# Side-chain swaps in a nanobody against a HIT domain-containing protein

The target is a HIT domain-containing protein from Ogataea.

Target sequence: MSFRYVFAKYLKDPQSCPGLLFEDENVLIIEDMYPKSLVHYLIIPKENTSKTPQEAFKDEQFIAKIQKYVDKASEMVLSKWSASYETPISKQNIIVCCHSVPSLANLHIHVMTDDLCSNRLKNKKHYNSFATPFAIKWTEFPLAADDPRHSPEHCNLLLKGDLIHNGINYRSSFRRLRQELDRKRDTIVTNRKRRAAQDEESGRKKANTLTSPPH

Starting nanobody, numbered sequentially along the chain: QVQLVETGGGLVQAGGSLRLSCVASGGISSIFSMGWFRQAPGKERDFVAGIAIETGVKYYQDSVKGRFTISRDNAKNTVYLQMNSLKPEDTAVYYCKATELTGKYTPRRLNVWGRGTLVTVSS

Predicted starting complex, target first:
Amino acid sequence: MSFRYVFAKYLKDPQSCPGLLFEDENVLIIEDMYPKSLVHYLIIPKENTSKTPQEAFKDEQFIAKIQKYVDKASEMVLSKWSASYETPISKQNIIVCCHSVPSLANLHIHVMTDDLCSNRLKNKKHYNSFATPFAIKWTEFPLAADDPRHSPEHCNLLLKGDLIHNGINYRSSFRRLRQELDRKRDTIVTNRKRRAAQDEESGRKKANTLTSPPH
Amino acid sequence: QVQLVETGGGLVQAGGSLRLSCVASGGISSIFSMGWFRQAPGKERDFVAGIAIETGVKYYQDSVKGRFTISRDNAKNTVYLQMNSLKPEDTAVYYCKATELTGKYTPRRLNVWGRGTLVTVSS
Repeated sequence: MSFRYVFAKYLKDPQSCPGLLFEDENVLIIEDMYPKSLVHYLIIPKENTSKTPQEAFKDEQFIAKIQKYVDKASEMVLSKWSASYETPISKQNIIVCCHSVPSLANLHIHVMTDDLCSNRLKNKKHYNSFATPFAIKWTEFPLAADDPRHSPEHCNLLLKGDLIHNGINYRSSFRRLRQELDRKRDTIVTNRKRRAAQDEESGRKKANTLTSPPH
Repeated sequence: QVQLVETGGGLVQAGGSLRLSCVASGGISSIFSMGWFRQAPGKERDFVAGIAIETGVKYYQDSVKGRFTISRDNAKNTVYLQMNSLKPEDTAVYYCKATELTGKYTPRRLNVWGRGTLVTVSS
């Protein structure tokens, strides 16, 4: 089966999903297999599974139904971050969005931290898919009939725009942007909490001369 | 804040042409899209044509494709609607709309409307 349809497999058999975090009659919440930020979850609704986000989220009742899971996944992202890193974040650092032209089939919502500094963010397209209006933020649904993001042509052109990060225009130099994202990641990861979660691979706690035992 | 002023409406015979203009002023760096809507007597306000500001992509309601052309003068922050081959059913008040997009993480969408300009197409 093409990777494009991987979520169809998880919808049929949620226990086959290696990153399954939550399931009920309405949704799956999973870890993204190729995270683009340090914490990156997906909500996969069990309804409207073949619709585009623009089509599915015309329905105000469906938006309202999914909102509780957006809130839940956002809290799960915050909790994971707080358990993993000393650097503080808040709800303002959580991106909740759908891609206007998704590359994977089946409806899904990204719930992720806004750092965009994961090692799995590897090119201009990855960055612009989250850093431009190509990512339709959850609060923008339903889109107005005249929203240009109903046009795949417009959306694909957004992916080709200049790389803008923290007000700096990197033009098309992903290499220069990646260097800044690597610096950001290294700062956050150096401030990683020394908790049992990182010691699980060895079954041992790490020696730490600078911090008290975690939690 | 964005302000919109439409001009170019009037009376024209079927088969004729008109050009509408919409000048945007104020906080124009935040404009995400601009376009035209129309409202015929007793009808709802309907989308006609739009242009995405960042990409320049133009899009049209099916009933006006091939007859109407939207365009933009970037230097003047002006959007035009060239209306050709006009029909009596094109009679309406034409409104310019701009959508501003503000905010980083929870974007707020602000719609701004012009006062409208009447287009009457006589048979």

All structures and binding outcomes here are computed predictions, not measurements.

## K104R and P107S

The first mutant carries two swaps in the binder's CDR3 loop, where K104 grazes target K137 and P107 rests against target K137 and E140. Following K104R and P107S, the complex is predicted to be about as stable as before, so the starting sequence remains the working design.

R104 finds no lasting partner, and S107 only brushes target K137, T139 and E140. The proline's packing seems dispensable, although the two swaps could be offsetting each other.

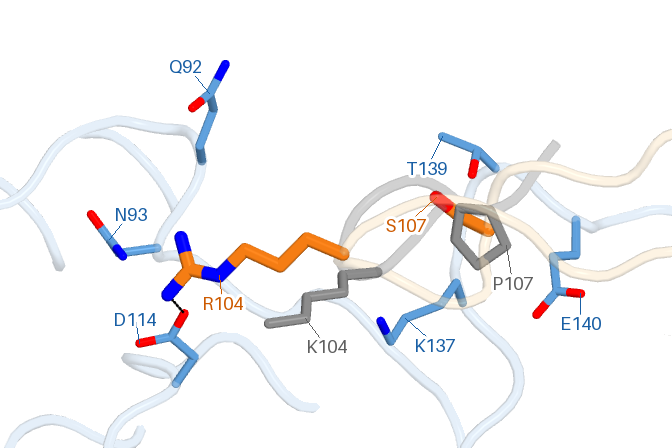
K104R and P107S near target K137, T139 and E140, with old side chains gray, new ones orange and target residues blue. These views use one predicted model apiece and draw its polar contacts as dashes; only those that persist from model to model count as bonds in the text.

## R109N

Binder R109, also in CDR3, forms a salt bridge with target D147 while lying close to the like charge of target R149. The predicted effect of R109N on binding, judged against the working design, is a reduction.

Asparagine makes no steady contact with the target. The salt bridge is probably worth more than any relief from repulsion, and R109 stays.

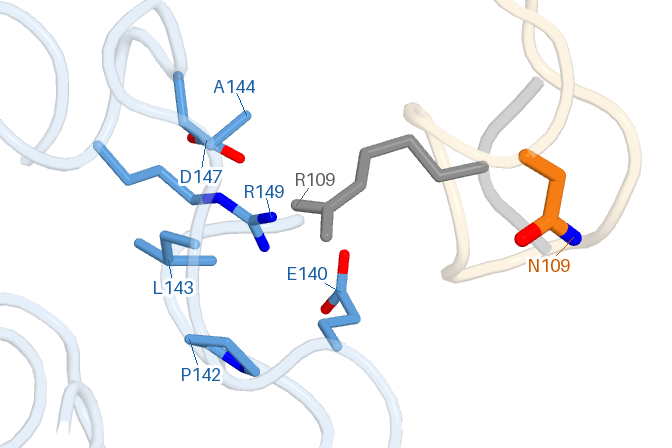
R109N beside target E140, D147 and R149.

## S33R

In CDR1, the binder's small S33 sits against target P148. By the model's reckoning, the S33R mutant is a far weaker binder than the working design.

It cannot be placed reliably on the target, so there are no new contacts to read. A plausible explanation is that arginine needs much more room than this site offers.

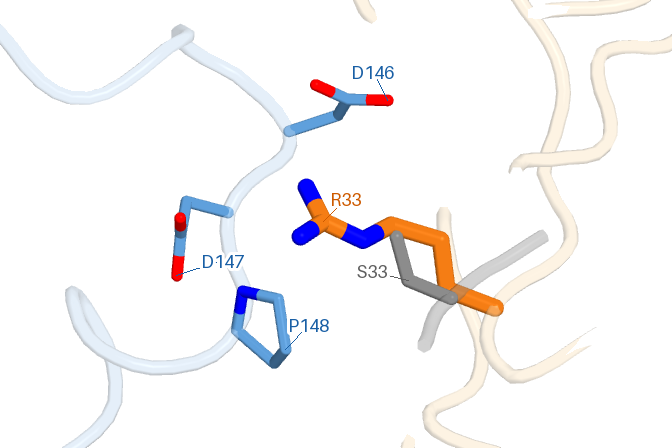
S33R with target D146, D147 and P148.

## Y59A

Binder Y59, in CDR2, hydrogen-bonds to the backbone of target D146 and lies against D146 and P148. Following Y59A, the modelled complex is much less stable.

No trustworthy bound arrangement emerges. Alanine's methyl group can supply neither the hydrogen bond nor the ring's broad surface, and losing both at once is the likely cost.

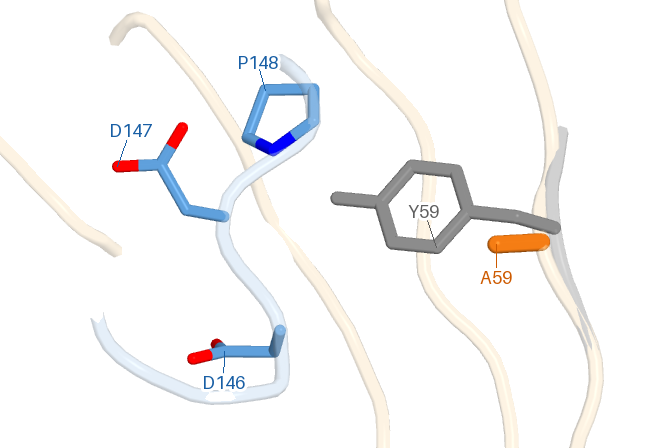
The Y59A mutant laid onto the earlier design's pose, with target D146, D147 and P148.

## P107Y

This swap puts tyrosine in place of binder P107, which contacts target K137 and E140. Its effect on computed binding is a reduction relative to the working design.

Y107 meets the same two residues, so the contacts do not explain the loss. The bulky ring may simply be awkward for this part of CDR3 to accommodate.

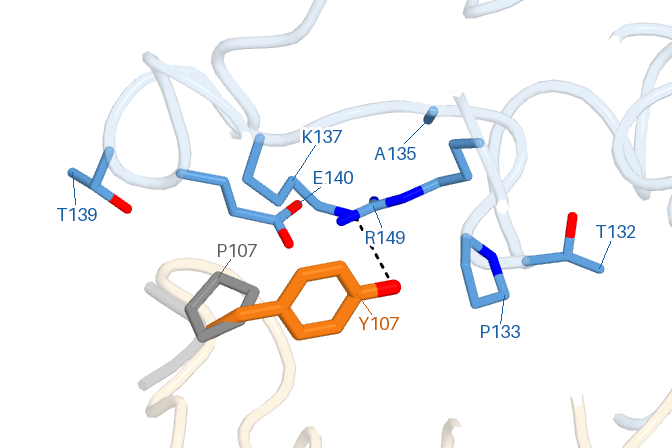
P107Y among target residues including K137, T139 and E140.

## T55I

Binder T55, in CDR2, hydrogen-bonds to target H154 and nestles against the helical residues H154, L157 and L158. The model rates the T55I mutant a far weaker binder than the working design.

Its position on the target is uncertain. Isoleucine might seem a good match for two leucines, but it is larger than threonine and lacks the hydroxyl. Crowding, the missing hydrogen bond or both could be responsible.

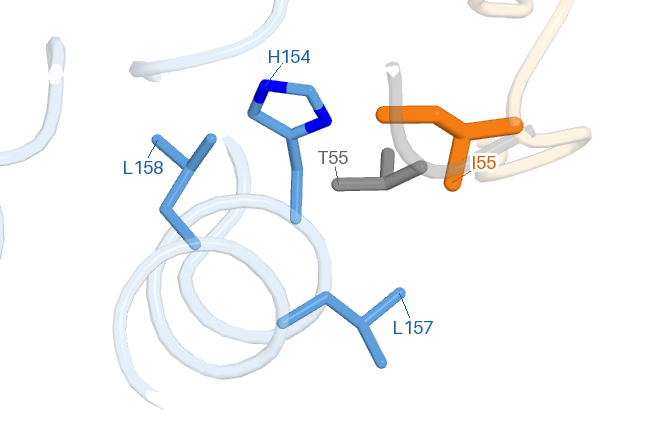
T55I facing target H154, L157 and L158.

## Y59Q

Glutamine now replaces binder Y59, which packs against target D146 and P148 and bonds to the D146 backbone. After Y59Q, the predicted complex is about equally stable, and the working design keeps its tyrosine.

Q59 preserves the backbone hydrogen bond, though the ring's packing disappears, as does that of binder K97 against target D146. Set beside the alanine result, this suggests that reaching the backbone with a polar group matters more than being aromatic.

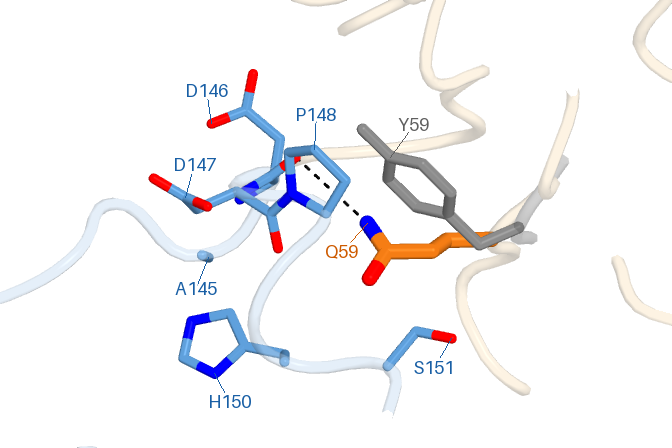
Y59Q near target A145, D146, D147 and P148.

## I53S and E54S

Two CDR2 neighbours become serine: binder I53, which has no steady target contact, and E54, which leans on target L158. Judged against the working design, their predicted effect on binding is an improvement, and both are carried forward.

S53 has no partner either, S54 only skims target H154 and L158, and binder T55 loses its packing against L158. These contacts do not account for the gain. Smaller side chains may let the loop settle more comfortably, but neither swap can be credited alone.

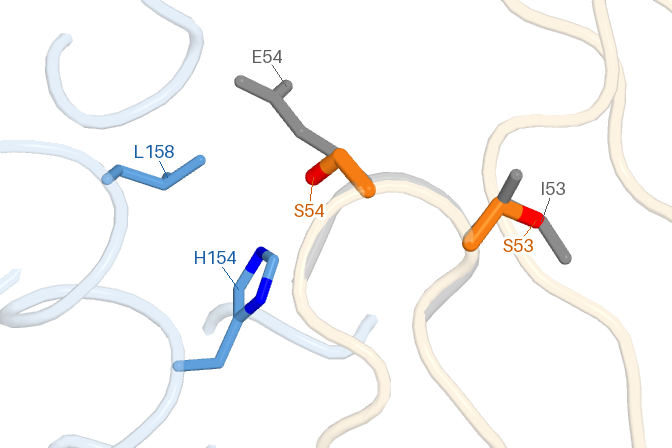
I53S and E54S with target H154 and L158.

## F32E

The ring of binder F32, in CDR1, lies against target P133, P148 and R149. By the model's reckoning, the F32E mutant binds far more weakly than the working design.

The nanobody adopts a different pose, in which E32 has no lasting contact. Glutamate might have paired with target R149, but the two prolines apparently favor a broad nonpolar surface over a charge.

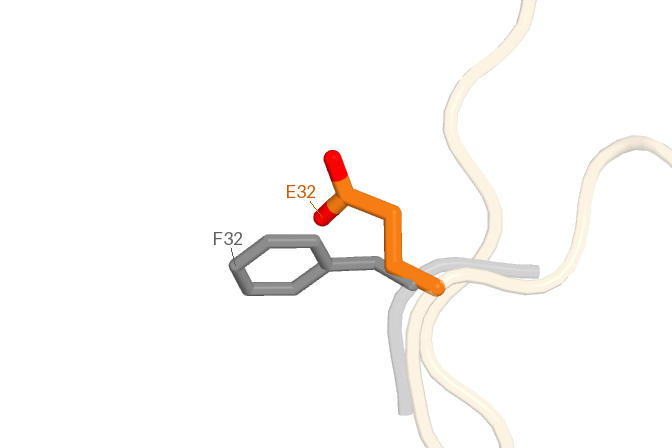
F32E, with the old binder laid onto the new pose and no target residue close enough to draw.

## S33K

Lysine takes the place of binder S33, next to target P148. Following S33K, the complex is predicted to be much less stable.

K33 forms a salt bridge with target D146, but the pose shifts. Binder F32 loses its packing against target P133 and P148, and binder K97 no longer packs against D146. As with arginine, size is the likely problem: a new ion pair can cost more than it brings if it displaces its neighbours.

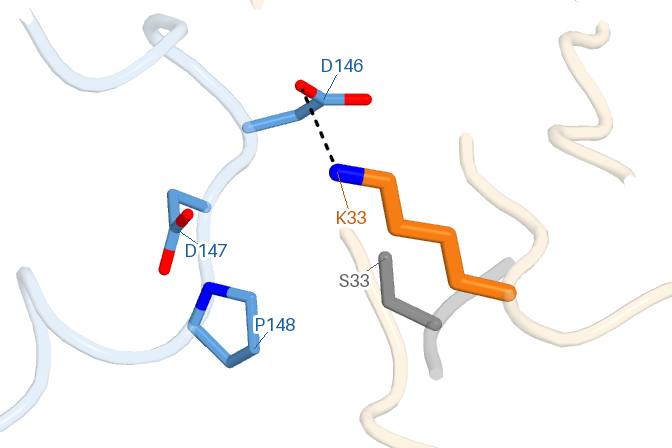
S33K beside target D146, D147 and P148.

## Y59F

This swap removes only the hydroxyl of binder Y59, which in the working design bonds to the target's D146 backbone while the side chain contacts D146, D147 and P148. The effect of Y59F on modelled binding is a reduction.

F59 still rests on target D146 and P148, and binder Y105 picks up packing against target Q92, but the hydrogen bond is gone. Since glutamine keeps that bond and holds level, the bond appears to be tyrosine's more valuable contribution.

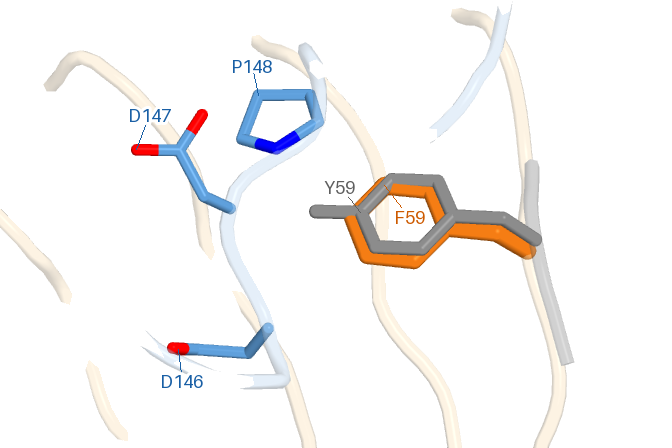
Y59F with target D146, D147 and P148.

## M34I

Binder M34 belongs to CDR1 but makes no sustained contact with the target. The model makes the M34I mutant a stronger binder than the working design, so the swap is kept.

I34 has no target partner either, although binder Y105 gains packing against target Q92. Y59F gains that contact too and fares worse, so it is hardly a full explanation. This position usually points into a nanobody's core, where isoleucine may support the binding loops better.

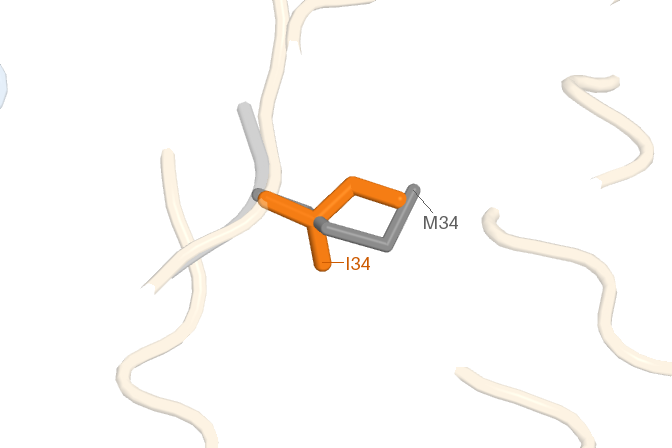
M34I, with no target residue near enough to be drawn.

## F32L and T106Q

Binder F32 spans target P133, P148 and R149, while T106 in CDR3 lightly touches target T139. With F32L and T106Q together, the computed complex is less stable.

L32 reaches only target P148, Q106 still just grazes T139, and binder Y105 loses its hydrogen bond to target D114. Leucine's smaller footprint is a reasonable suspect, but this mutant cannot separate the two swaps.

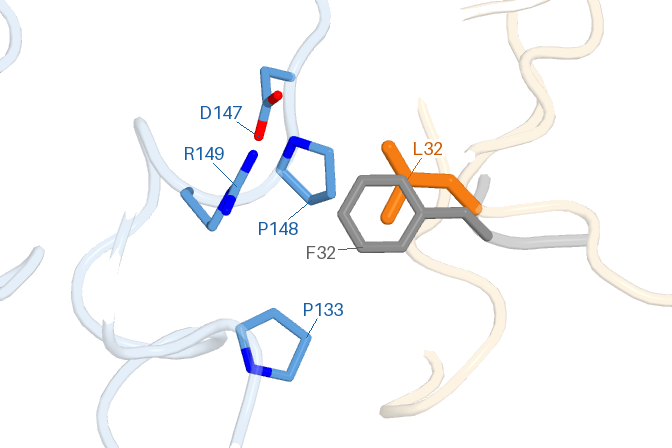
F32L with target P133, D147, P148 and R149.

## R109Y

Tyrosine replaces binder R109, the salt-bridge partner of target D147 and a close neighbour of target R149. Compared with the working design, the predicted effect is a reduction in binding.

Y109 hydrogen-bonds to target E140 and R149. Meanwhile binder F32 trades target P133 for D147, and binder Y105 loses its packing against target Q92 and I95. Both neutral replacements at 109 fall short, which suggests that the positive charge is useful.

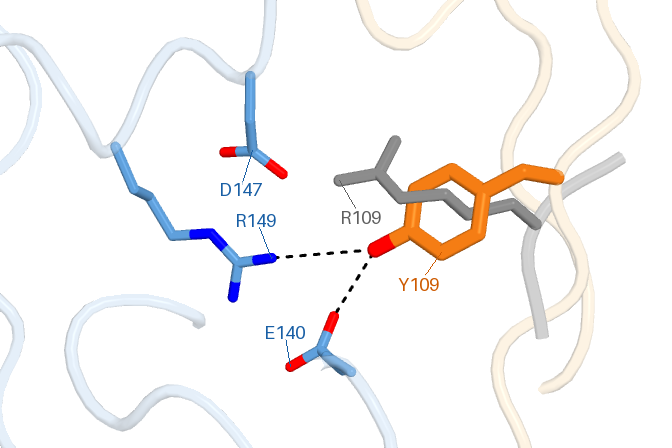
R109Y near target E140, D147 and R149.

## F32Y

This swap adds a hydroxyl to the binder ring that covers target P133, P148 and R149. By the model's reckoning, the F32Y mutant binds about as well as the working design, which retains F32.

Y32 lies against both prolines and hydrogen-bonds to target D147 and R149, while binder T55 regains target L158. The aromatic ring seems to be what counts. The new hydrogen bonds may only repay the cost of taking polar groups out of water.

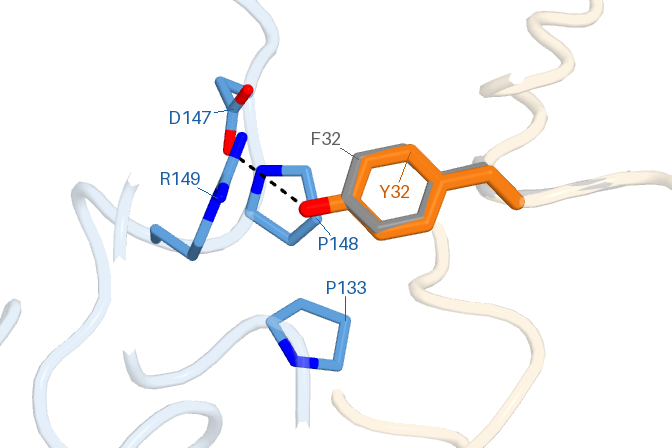
F32Y among target P133, D147, P148 and R149.

## P107V

Valine replaces binder P107 where it meets target K137 and E140. Following P107V, the complex has about the same predicted stability, and the swap is not carried forward.

V107 keeps both contacts and adds a hydrogen bond from its backbone to target T139, while binder T55 again reaches target L158. Taken with serine and tyrosine, valine suggests that this position accepts compact side chains more readily than large ones.

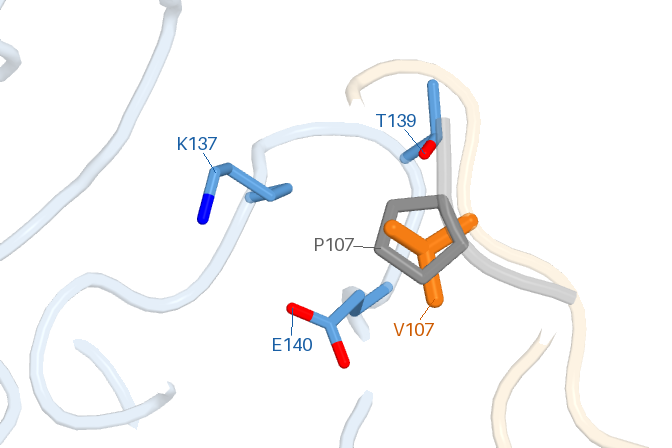
P107V beside target K137, T139 and E140.

## T106H

Binder T106 makes only glancing contact with target T139. The predicted effect of T106H on binding is an improvement, and histidine joins the working design.

H106 hydrogen-bonds to the backbones of target Q92 and I94 and packs against Q92. Binder K104 now bonds to target Y127 and the I164 backbone and rests on A131, while binder Y105 gives up its packing against target Q92 and its bond to D114. Histidine's ring can both donate and accept hydrogen bonds, and it probably anchors a more favorable arrangement of CDR3.

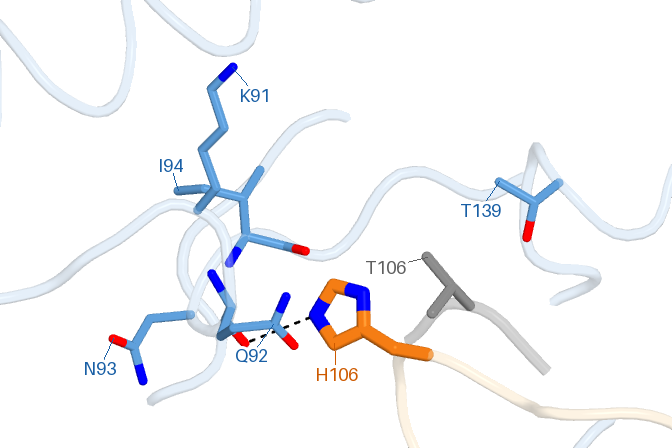
T106H with target residues including Q92, I94 and T139.

## S33F and K104Y

Two aromatic residues enter together, replacing binder S33, beside target P148, and binder K104, which engages target Y127, A131 and I164. In the model, this mutant is a far weaker binder than the working design.

F33 presses on target D146 and P148, and binder K97 loses its packing against D146. Y104 contacts target A131 and bonds to its backbone, but the bonds to Y127 and I164 vanish. Either swap could be costly, though bulk at 33 fits the earlier arginine and lysine results.

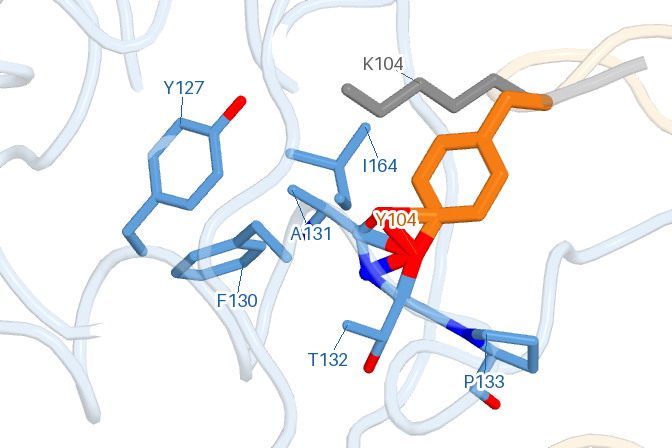
K104Y near target Y127, A131 and I164.

## What this target wants from a binder

The best design overall carries M34I, I53S, E54S and T106H. It is predicted to bind far better than the starting nanobody, and its interface is modelled with confidence.

Final sequence: QVQLVETGGGLVQAGGSLRLSCVASGGISSIFSIGWFRQAPGKERDFVAGIASSTGVKYYQDSVKGRFTISRDNAKNTVYLQMNSLKPEDTAVYYCKATELTGKYHPRRLNVWGRGTLVTVSS

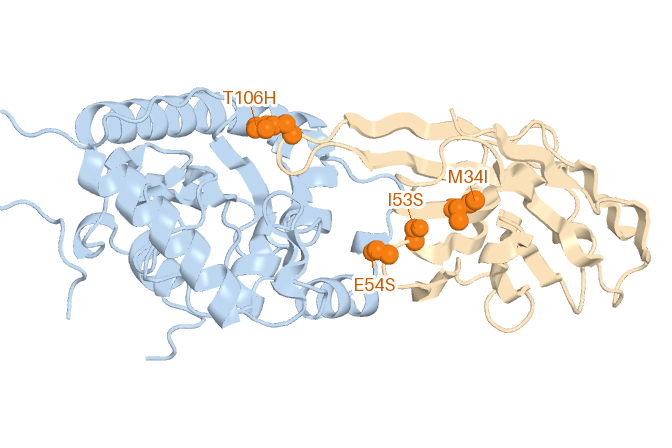
The whole final complex, with the target pale blue, the binder pale orange and side chains that differ from the start as orange spheres.

The predictions favor a close fit around target D146 to R149. That means an aromatic ring at binder position 32, a small residue at 33, and a long hydrogen-bonding side chain, tyrosine or glutamine, at 59. Arginine is preferred at 109, where it ends up forming salt bridges with both target E140 and D147. Binder F37, F47 and K97 also surround target D146, and binder A52 and V57 meet target H154, but these positions are untested.

On either side of this patch, the predictions favor binder T55 against the target's H154 helix, and binder H106 against the backbone of target Q92 and I94, with binder K104 reaching target Y127 and I164. They also favor isoleucine at 34 and the serine pair at 53 and 54, despite little direct contact.

They disfavor bulk at binder position 33, a large ring at 107, glutamate at 32, and swaps that remove the hydrogen bonds at 55 and 59 or the charge at 109. An added contact alone is a poor guide to predicted binding, so check what the neighbouring residues lose.